Researcher: The target is a bacterial nucleotidyltransferase domain-containing protein: MLNGIVEILKKYLDPERIILFGSRTKENFYKNADFDIAVDNKKVDIRKKRKIMEAIEEVAGLYSCDLVFLGSVEKDFRNIILNTGKVIYERGRKG

The starting nanobody, numbered sequentially rather than by an antibody scheme, is: QVQLVESGGGVVQAGGSLRLSCAASGSLFNGNIHAWYRQAPGNVRRLVAAINRRSGKTNYEDSVRGRFTISRDNAENTVSLQMNSLKPEDTAIYYCNVMWISPEDGESKNSWGQGTQVTVSS

Predicted starting complex, target first:
């Protein structure tokens, strides 16, 4: 599932890094996003973002995903995500 | 009502300690990142400490590392900042902050408390 999301993000955005900074592996009584994922790209226009999110929904099944563009968020939020999240893909890395 | 409410501010002598508390109501306690900021007179608001809710990992401004500790208390739905070895330069209004992802539009958001004054006398 995460591998499918990573491949979609690579296809549409060619990010330098993909960071997982929150995960709810099962839903609870509140339906928050199951994965909080960040890419270091700047925000794309709404139509492209919608396309990406639709592709992600197809591979995520019952799980949902929030996508954050670190190039377009406030500096503090970006730095905290980078310092406290987990890099799940980095361009040029084996793995 | 969903809000952040700070408490614990006050006046303290240099070398002393204070513990700030932030009560987060509703879904804000489950936000992605909880943080404390401060704003000294004549300056911009700056990050002091942050905690990632899911990982428990923390981040501190260099000037407070080793003196301040951020923590979450699930039983009380609070985020706290323990401030030890206080210095006059720590004088500021301290703000509780939650950074979260809106489920409706997927955009990152910040929610802020009203602030609590900390004054450290020399």
């Amino acid at each position: 599932m995460l591998n499918g999301i990573v491949e979609i993000l690579k296809k549409y955005l060619d990010p330098e890094r993909i960071i997982l900074f929150g995960s709810r592996t099962k839903e609870n009584f509140y339906k928050n996003a199951d994965f909080d994922i960040a890419v270091d790209n700047k925000k794309v226009d709404i139509r492209k973002k919608r396309k990406i999110m639709e592709a992600i929904e197809e591979v995520a099944g019952l799980y949902s995903c929030d996508l954050v563009f670190l190039g377009s968020v406030e500096k503090d939020f970006r730095n905290i995500i980078l310092n406290t999240g987990k890099v799940i893909y980095e361009r040029g890395r084996k793995g | 009502q969903v809000q952040l409410v700070e408490s614990g501010g006050g006046v303290v002598q240099a070398g002393g300690s204070l513990r700030l508390s932030c009560a987060a109501s509703g879904s804000l306690f489950n936000g992605n990142i909880h943080a404390w900021y401060r704003q000294a007179p004549g300056n911009v608001r700056r990050l002091v400490a942050a905690i990632n809710r899911r990982s428990g990992k923390t981040n501190y401004e260099d000037s407070v590392r080793g003196r301040f500790t951020i923590s979450r208390d699930n039983a009380e739905n609070t985020v706290s900042l323990q401030m030890n070895s206080l210095k006059p330069e720590d004088t500021a209004i301290y703000y509780c902050n939650v950074m979260w992802i809106s489920p409706e539009d997927g955009e990152s958001k910040n929610s802020w408390g009203q602030g609590t004054q900390v004054t450290v006398s020399s």

Modeller: All structures and binding outcomes here are computed predictions, not assay measurements.

Researcher: Were the binder to carry Asn32→His and Asn52→Leu, how would it fare?

Modeller: Its Asn32 hydrogen-bonds to target Asp36, and its Asn52 to target Thr84 and the Phe21 backbone. The mutant is predicted to bind better and becomes the baseline. His32 hydrogen-bonds to target Asp66 and lies against Phe21 and Phe77, while Leu52 meets target Phe21 and Thr84. Covering those aromatic rings may help, though neither edit is isolated.

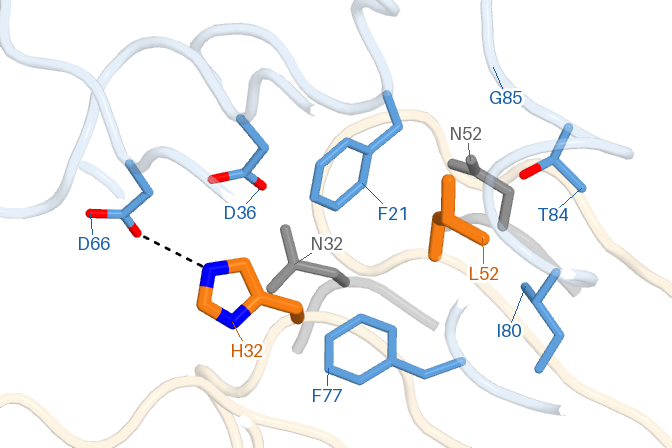
Asn32→His and Asn52→Leu near target Phe21, Asp66, Phe77 and Thr84, with old side chains gray, new ones orange and target residues blue. These views use one predicted model apiece and draw its polar contacts as dashes; a bond that most other predictions lack is treated as absent in the text.

Researcher: Does a mutant with His32→Ile, Ile33→Trp and Asp105→Tyr outperform that baseline?

Modeller: In CDR1, His32 bonds to target Asp66 and Ile33 rests on target Phe77 and Ile80; Asp105 in CDR3 grazes target Ile46. No, it is predicted to underperform. Tyr105 reaches target Ile46 and Arg50, but the Asp66 bond disappears and the binder shifts, its Leu47 and Ala50 leaving target Ile80. Tryptophan may be too bulky here.

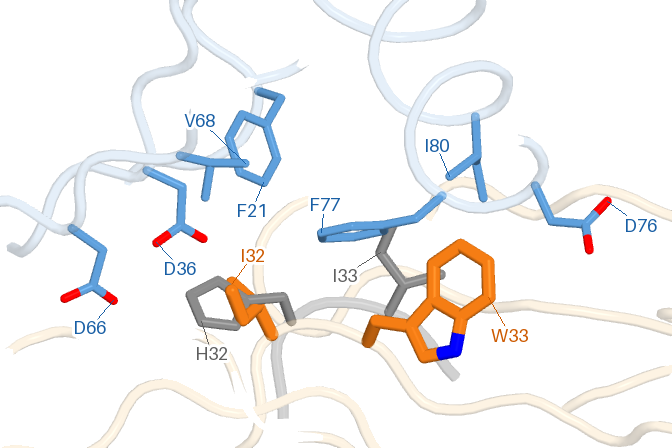
His32→Ile and Ile33→Trp near target Phe21, Asp66, Phe77 and Ile80.

Researcher: Suppose Ile33→Pro and Ser108→Glu go in. What happens to binding?

Modeller: Ile33 covers target Phe77 and Ile80, and Ser108 meets target Val73 and Phe77. Predicted binding drops sharply. No reliable arrangement emerges, so I can only suggest that proline distorts CDR1 or that target Glu74 repels the glutamate.

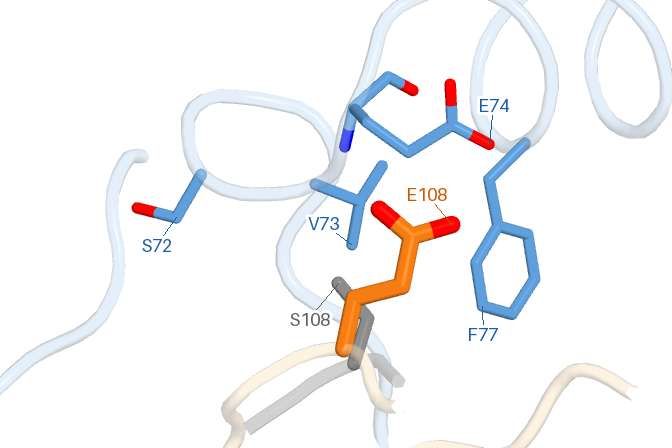
Ser108→Glu, overlaid on the baseline pose, near target Val73, Glu74 and Phe77.

Researcher: True or false: Ser55→Ile, Ile101→Val and Ser108→His make a weaker binder.

Modeller: Ser55 skims target Phe21, Ile101 contacts target Val68 and Phe77, and Ser108 adjoins target Val73. True, it is predicted to be weaker. Val101 keeps the same partners, Ile55 settles against target Phe21 and Gly22, and His108 adds target Glu74, so the contacts don't explain the loss.

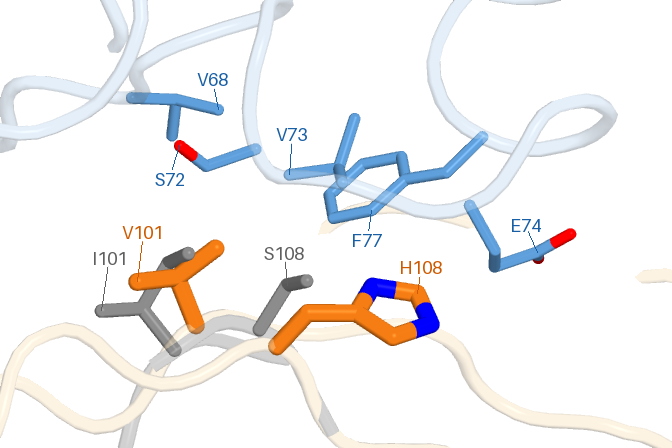
Ser108→His and Ile101→Val near target Val68, Val73, Glu74 and Phe77.

Researcher: Tell me if Glu104→Asp with Ser108→Gly compromises binding.

Modeller: Glu104 has no lasting partner, while Ser108 leans on target Val73 and Phe77. No, predicted binding is intact, and the baseline stays. Asp104 brushes target Ile46 and Gly108 keeps only faint contact, suggesting the serine's packing is dispensable.

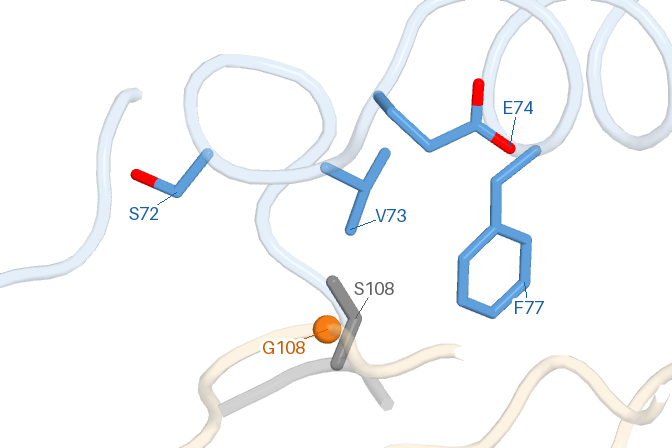
Ser108→Gly near target Ser72, Val73 and Phe77.

Researcher: Could Ile101→Leu, Glu107→Trp and Ser108→Met weaken the interaction?

Modeller: Ile101 and Ser108 both contact target Phe77, and Glu107 forms a salt bridge with target Lys43. Unlikely; binding is expected to stay similar. The binder repositions, with Leu101 on target Asp66, Met108 on target Val68, and Trp107 across a target patch including Lys43, Ile46 and Phe69. That packing may offset the lost bridge.

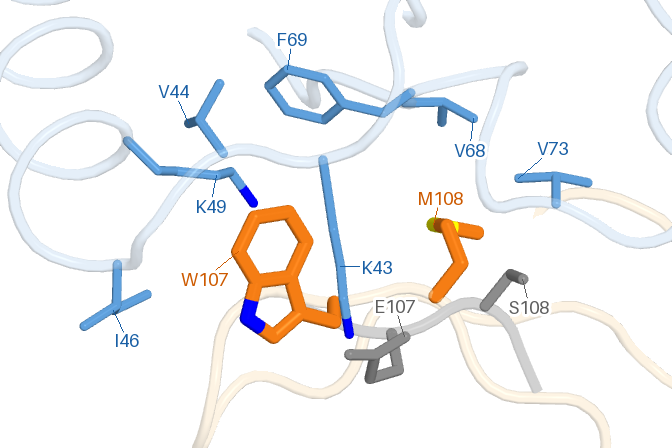
Glu107→Trp and Ser108→Met near target Lys43, Ile46, Val68 and Phe69.

Researcher: With His32→Lys, Met99→Arg and Glu104→Ser, how would the binder compare?

Modeller: His32 touches target Phe21, Phe77 and Asp66, Met99 covers target Phe77 and Ile80, and Glu104 is free. It is predicted to fare worse. Lys32 forms salt bridges with target Asp36 and Asp66, Arg99 pairs with target Glu74, and Ser104 stays free. The charge pairs perhaps cannot repay shedding water and losing nonpolar packing.

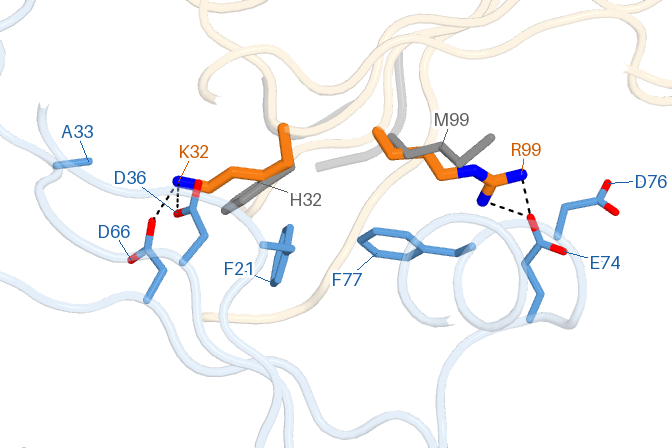
His32→Lys and Met99→Arg near target Asp36, Asp66, Glu74 and Phe77.

Researcher: Does combining Arg54→Tyr, Met99→His and Trp100→Ile beat the baseline?

Modeller: Arg54 in CDR2 bridges to target Asp36 and hydrogen-bonds to Asn28 and the Ala33 backbone. Met99 sits on target Phe77 and Ile80, and Trp100 grazes that ring. No, they are predicted to perform alike. Tyr54 lies along target Gly22 to Arg24, His99 bonds to target Glu74, and Ile100 has no stable partner. Binder Arg53 now pairs with target Asp36 and Asp66, possibly compensating.

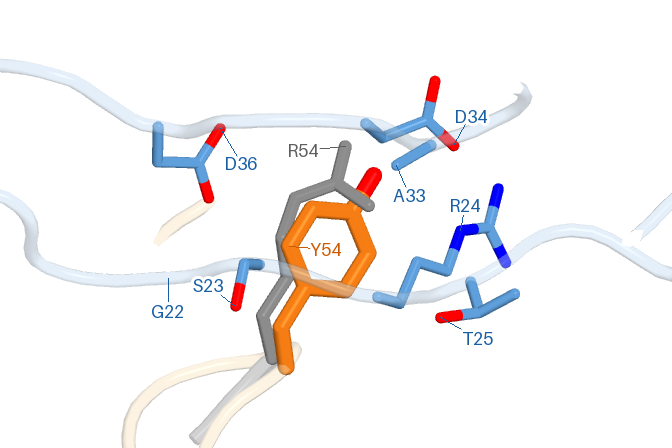
Arg54→Tyr near target Gly22, Ser23, Arg24 and Asp36.

Researcher: What happens to binding with Ile33→Asp, Leu52→Phe and Asn59→Asp?

Modeller: Ile33 contacts target Phe77 and Ile80, Leu52 contacts target Phe21 and Thr84, and Asn59 skims the target helix around Ile80. Predicted binding falls steeply, leaving no trustworthy placement. A charge against that hydrophobic helix face is a plausible cause, though the other edits may contribute.

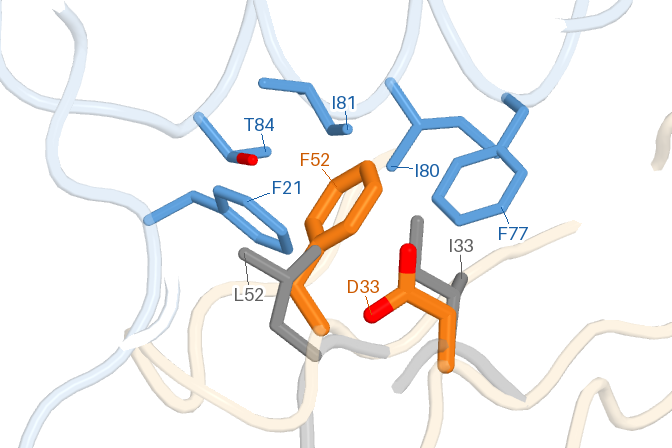
Leu52→Phe and Ile33→Asp, overlaid on the baseline pose, near target Phe21, Phe77, Ile80 and Thr84.

Researcher: True or false: Ser55→Gly, Ile101→Thr and Glu104→Asp weaken the binder.

Modeller: Ser55 brushes target Phe21, Ile101 rests on target Val68 and Phe77, and Glu104 is unengaged. False, it is predicted to bind more strongly, and this becomes the baseline. Thr101 keeps those partners, while Gly55 and Asp104 make only glancing contact. Binder His32 gains target Val68, and binder Arg53 bridges to target Asp36 and Asp66. Glycine may let CDR2 settle better, but the same bridges accompany Arg54→Tyr without a net gain.

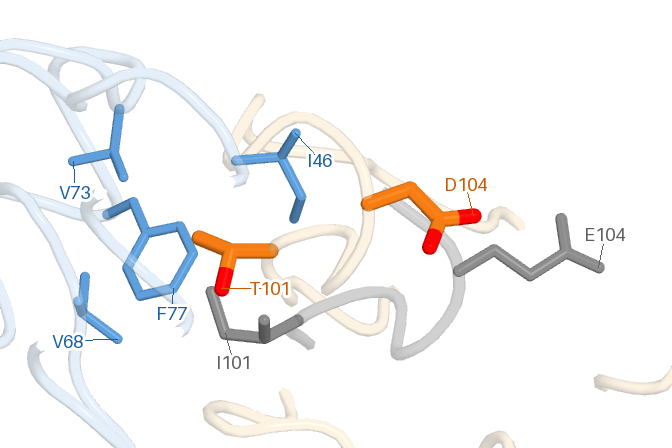
Ile101→Thr and Glu104→Asp near target Ile46, Val68 and Phe77.

Researcher: Tell me whether His32→Asn with Asn110→Ser compromises binding.

Modeller: His32 bonds to target Asp66 amid Phe21, Val68 and Phe77; Asn110 just reaches target Glu74. No, modelled binding holds level. Ser110 loses touch, but Asn32 retains the bond to target Asp66 and contact with Phe77, which may suffice.

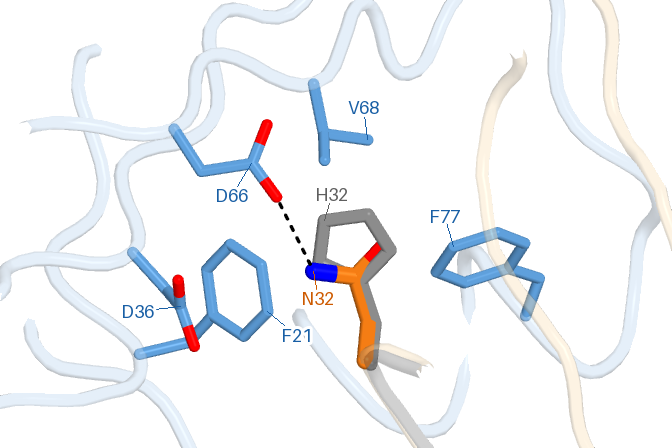
His32→Asn near target Phe21, Asp66, Val68 and Phe77.

Researcher: Could Lys57→Glu, Pro103→Val and Asp105→Ser loosen the interaction?

Modeller: Lys57 lies on target Thr84, Pro103 skims target Ile46 and Lys49, and the Asp105 backbone bonds to target Lys43. Unlikely; predicted binding is similar. The replacements only graze the target, so the original contacts probably contribute little.

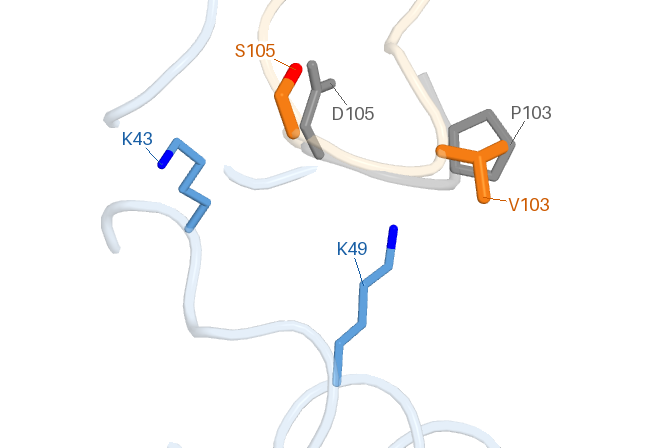
Pro103→Val and Asp105→Ser near target Lys43 and Lys49.

Researcher: How would a binder carrying Arg54→Lys and Gly55→Lys fare?

Modeller: Arg54 now runs along target Gly22 to Arg24 and bridges to Asp36; Gly55 brushes target Ser23. The prediction is far worse. Lys54 keeps the bridge and Lys55 meets target Phe21 and Gly22, but the binder moves. Its His32 loses the hydrogen bond to target Asp66, and its Arg53 the bridge to target Asp36. A long side chain at 55 may crowd the loop.

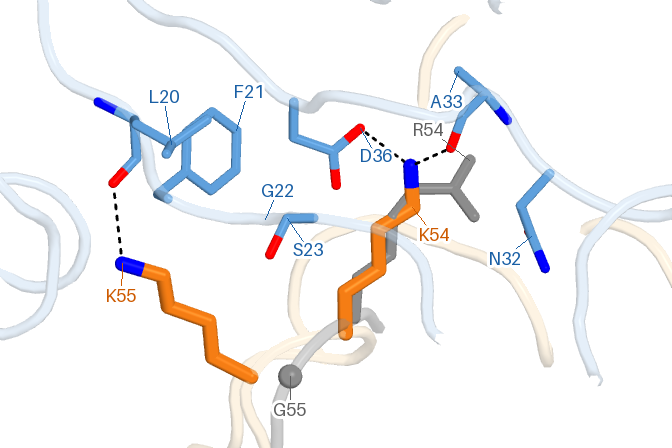
Arg54→Lys and Gly55→Lys near target Phe21, Gly22, Ala33 and Asp36.

Researcher: Does the mutant with Arg53→Phe, Asp104→Asn and Asp105→Val outperform the baseline?

Modeller: Arg53 pairs with target Asp36 and Asp66, Asp104 grazes target Ile46, and Asp105 bonds to target Lys43. No, it is expected to underperform. Asn104 gains contact with target Ile46 and Lys49, but Val105 touches only lightly, Phe53 disengages, and binder His32 loses its hydrogen bond. Leaving the acidic patch without Arg53 is a likely cost.

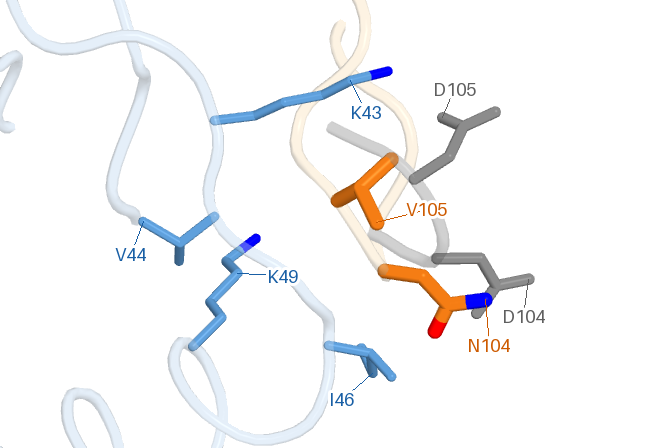
Asp105→Val and Asp104→Asn near target Lys43, Ile46 and Lys49.

Researcher: If Thr58→Lys and Trp100→Phe are introduced, what happens?

Modeller: Thr58 hardly reaches target Thr84, and Trp100 only skims target Phe77. Predicted binding stays put. The new residues remain equally peripheral, which probably explains the tolerance.

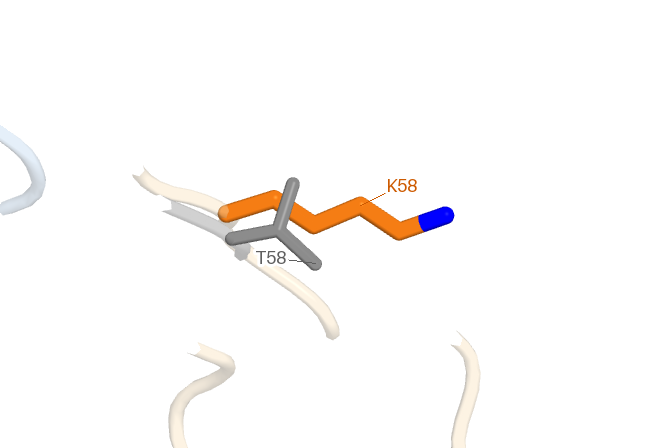
Thr58→Lys, with no target residue close enough to draw.

Researcher: True or false: Ala50→His with Arg54→Pro gives a weaker binder.

Modeller: Ala50 sits against target Ile80, and Arg54 engages target Gly22 to Arg24 and Asp36. True, it is predicted to be much weaker. His50 still meets target Ile80, but Pro54 keeps only target Arg24, and the binder shifts, pulling its Leu52 off target Thr84. Crowding at 50 or a constrained CDR2 could be responsible.

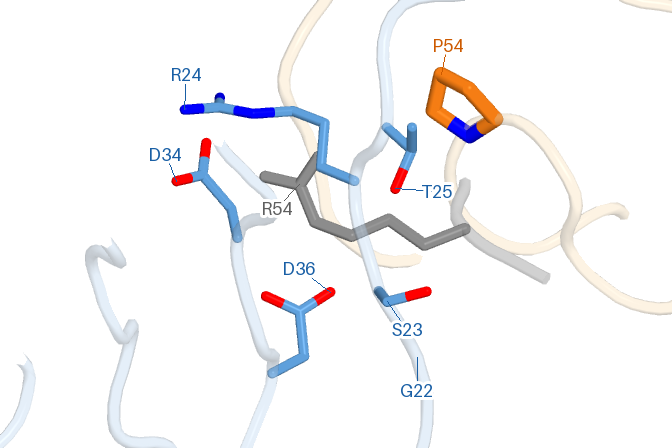
Arg54→Pro near target Gly22, Ser23, Arg24 and Asp36.

Researcher: Tell me if Ala50→Lys and Ser102→Asp compromise binding.

Modeller: Ala50 abuts target Ile80, while Ser102 brushes target Lys49. Yes, predicted binding is severely compromised, with no dependable structure to inspect. As with histidine, lysine may not fit against the helix, although its effect isn't isolated.

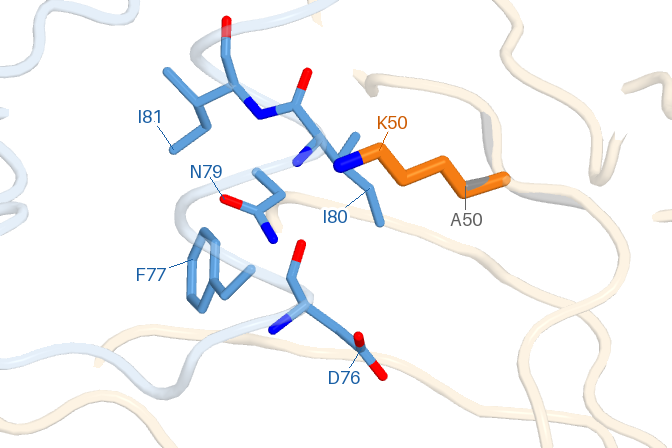
Ala50→Lys, overlaid on the baseline pose, near target Asp76, Phe77 and Ile80.

Researcher: Could Ile33→Ala, Gly55→Ile and Lys57→Leu weaken the interaction?

Modeller: Ile33 covers target Phe77 and Ile80, Gly55 skims target Ser23, and Lys57 meets target Thr84. Yes, it is expected to weaken greatly, and the binder's placement becomes uncertain. Alanine may leave the helix poorly covered, and isoleucine may crowd CDR2.

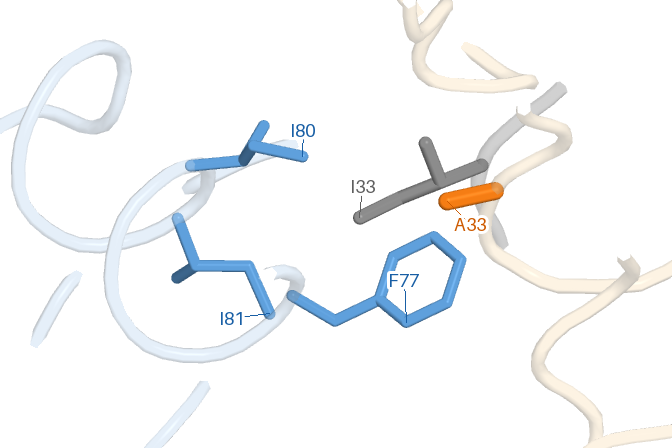
Ile33→Ala near target Phe77, Ile80 and Ile81.

Researcher: Were the binder to carry Asp105→Pro, Gly106→Thr and Glu107→Gln, how would it compare?

Modeller: All three face target Lys43: Asp105 through a backbone bond, Gly106 loosely, and Glu107 through a salt bridge. It is predicted to be on par with the baseline. Pro105 and Gln107 largely let go, while Thr106 hydrogen-bonds to target Lys43 and Lys49, perhaps making up the difference.

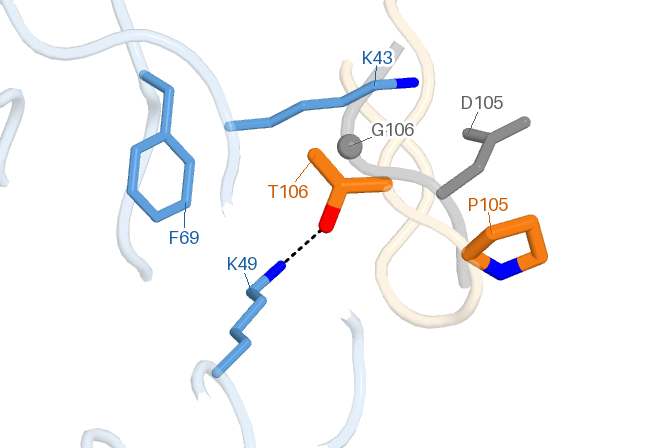
Gly106→Thr and Asp105→Pro near target Lys43, Lys49 and Phe69.

Researcher: Which design is best overall?

Modeller: The one carrying Asn32→His, Asn52→Leu, Ser55→Gly, Ile101→Thr and Glu104→Asp. It is predicted to bind far better than the start, with moderate confidence in its interface: QVQLVESGGGVVQAGGSLRLSCAASGSLFNGHIHAWYRQAPGNVRRLVAAILRRGGKTNYEDSVRGRFTISRDNAENTVSLQMNSLKPEDTAIYYCNVMWTSPDDGESKNSWGQGTQVTVSS

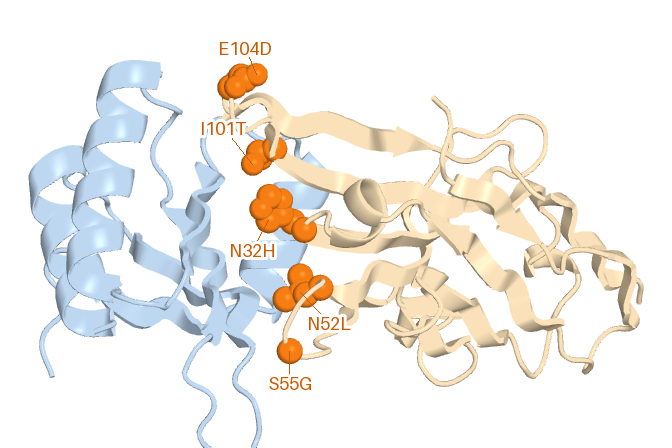
The final complex, with the target pale blue, the binder pale orange and side chains that differ from the start as orange spheres.

Researcher: What does this target want from a binder?

Modeller: The predictions favor snug nonpolar cover of target Phe77 and Ile80, supplied by binder Ile33, a small Ala50, Leu47 and Met99, with Leu52 spanning target Phe21 and Thr84. At target Asp36 and Asp66, they favor a binder with a hydrogen-bonding histidine or asparagine at 32 and arginine at 53, followed by arginine or perhaps tyrosine at 54 and glycine at 55. Binder Thr101 suits target Val68 and Phe77, while much of CDR3 from 103 to 108 accepts varied side chains.

They disfavor replacing binder Ile33, enlarging 50 or 55, putting proline at 54, and trading packing for charge at 32 and 99. Because every mutant combines edits, each of these preferences remains an inference.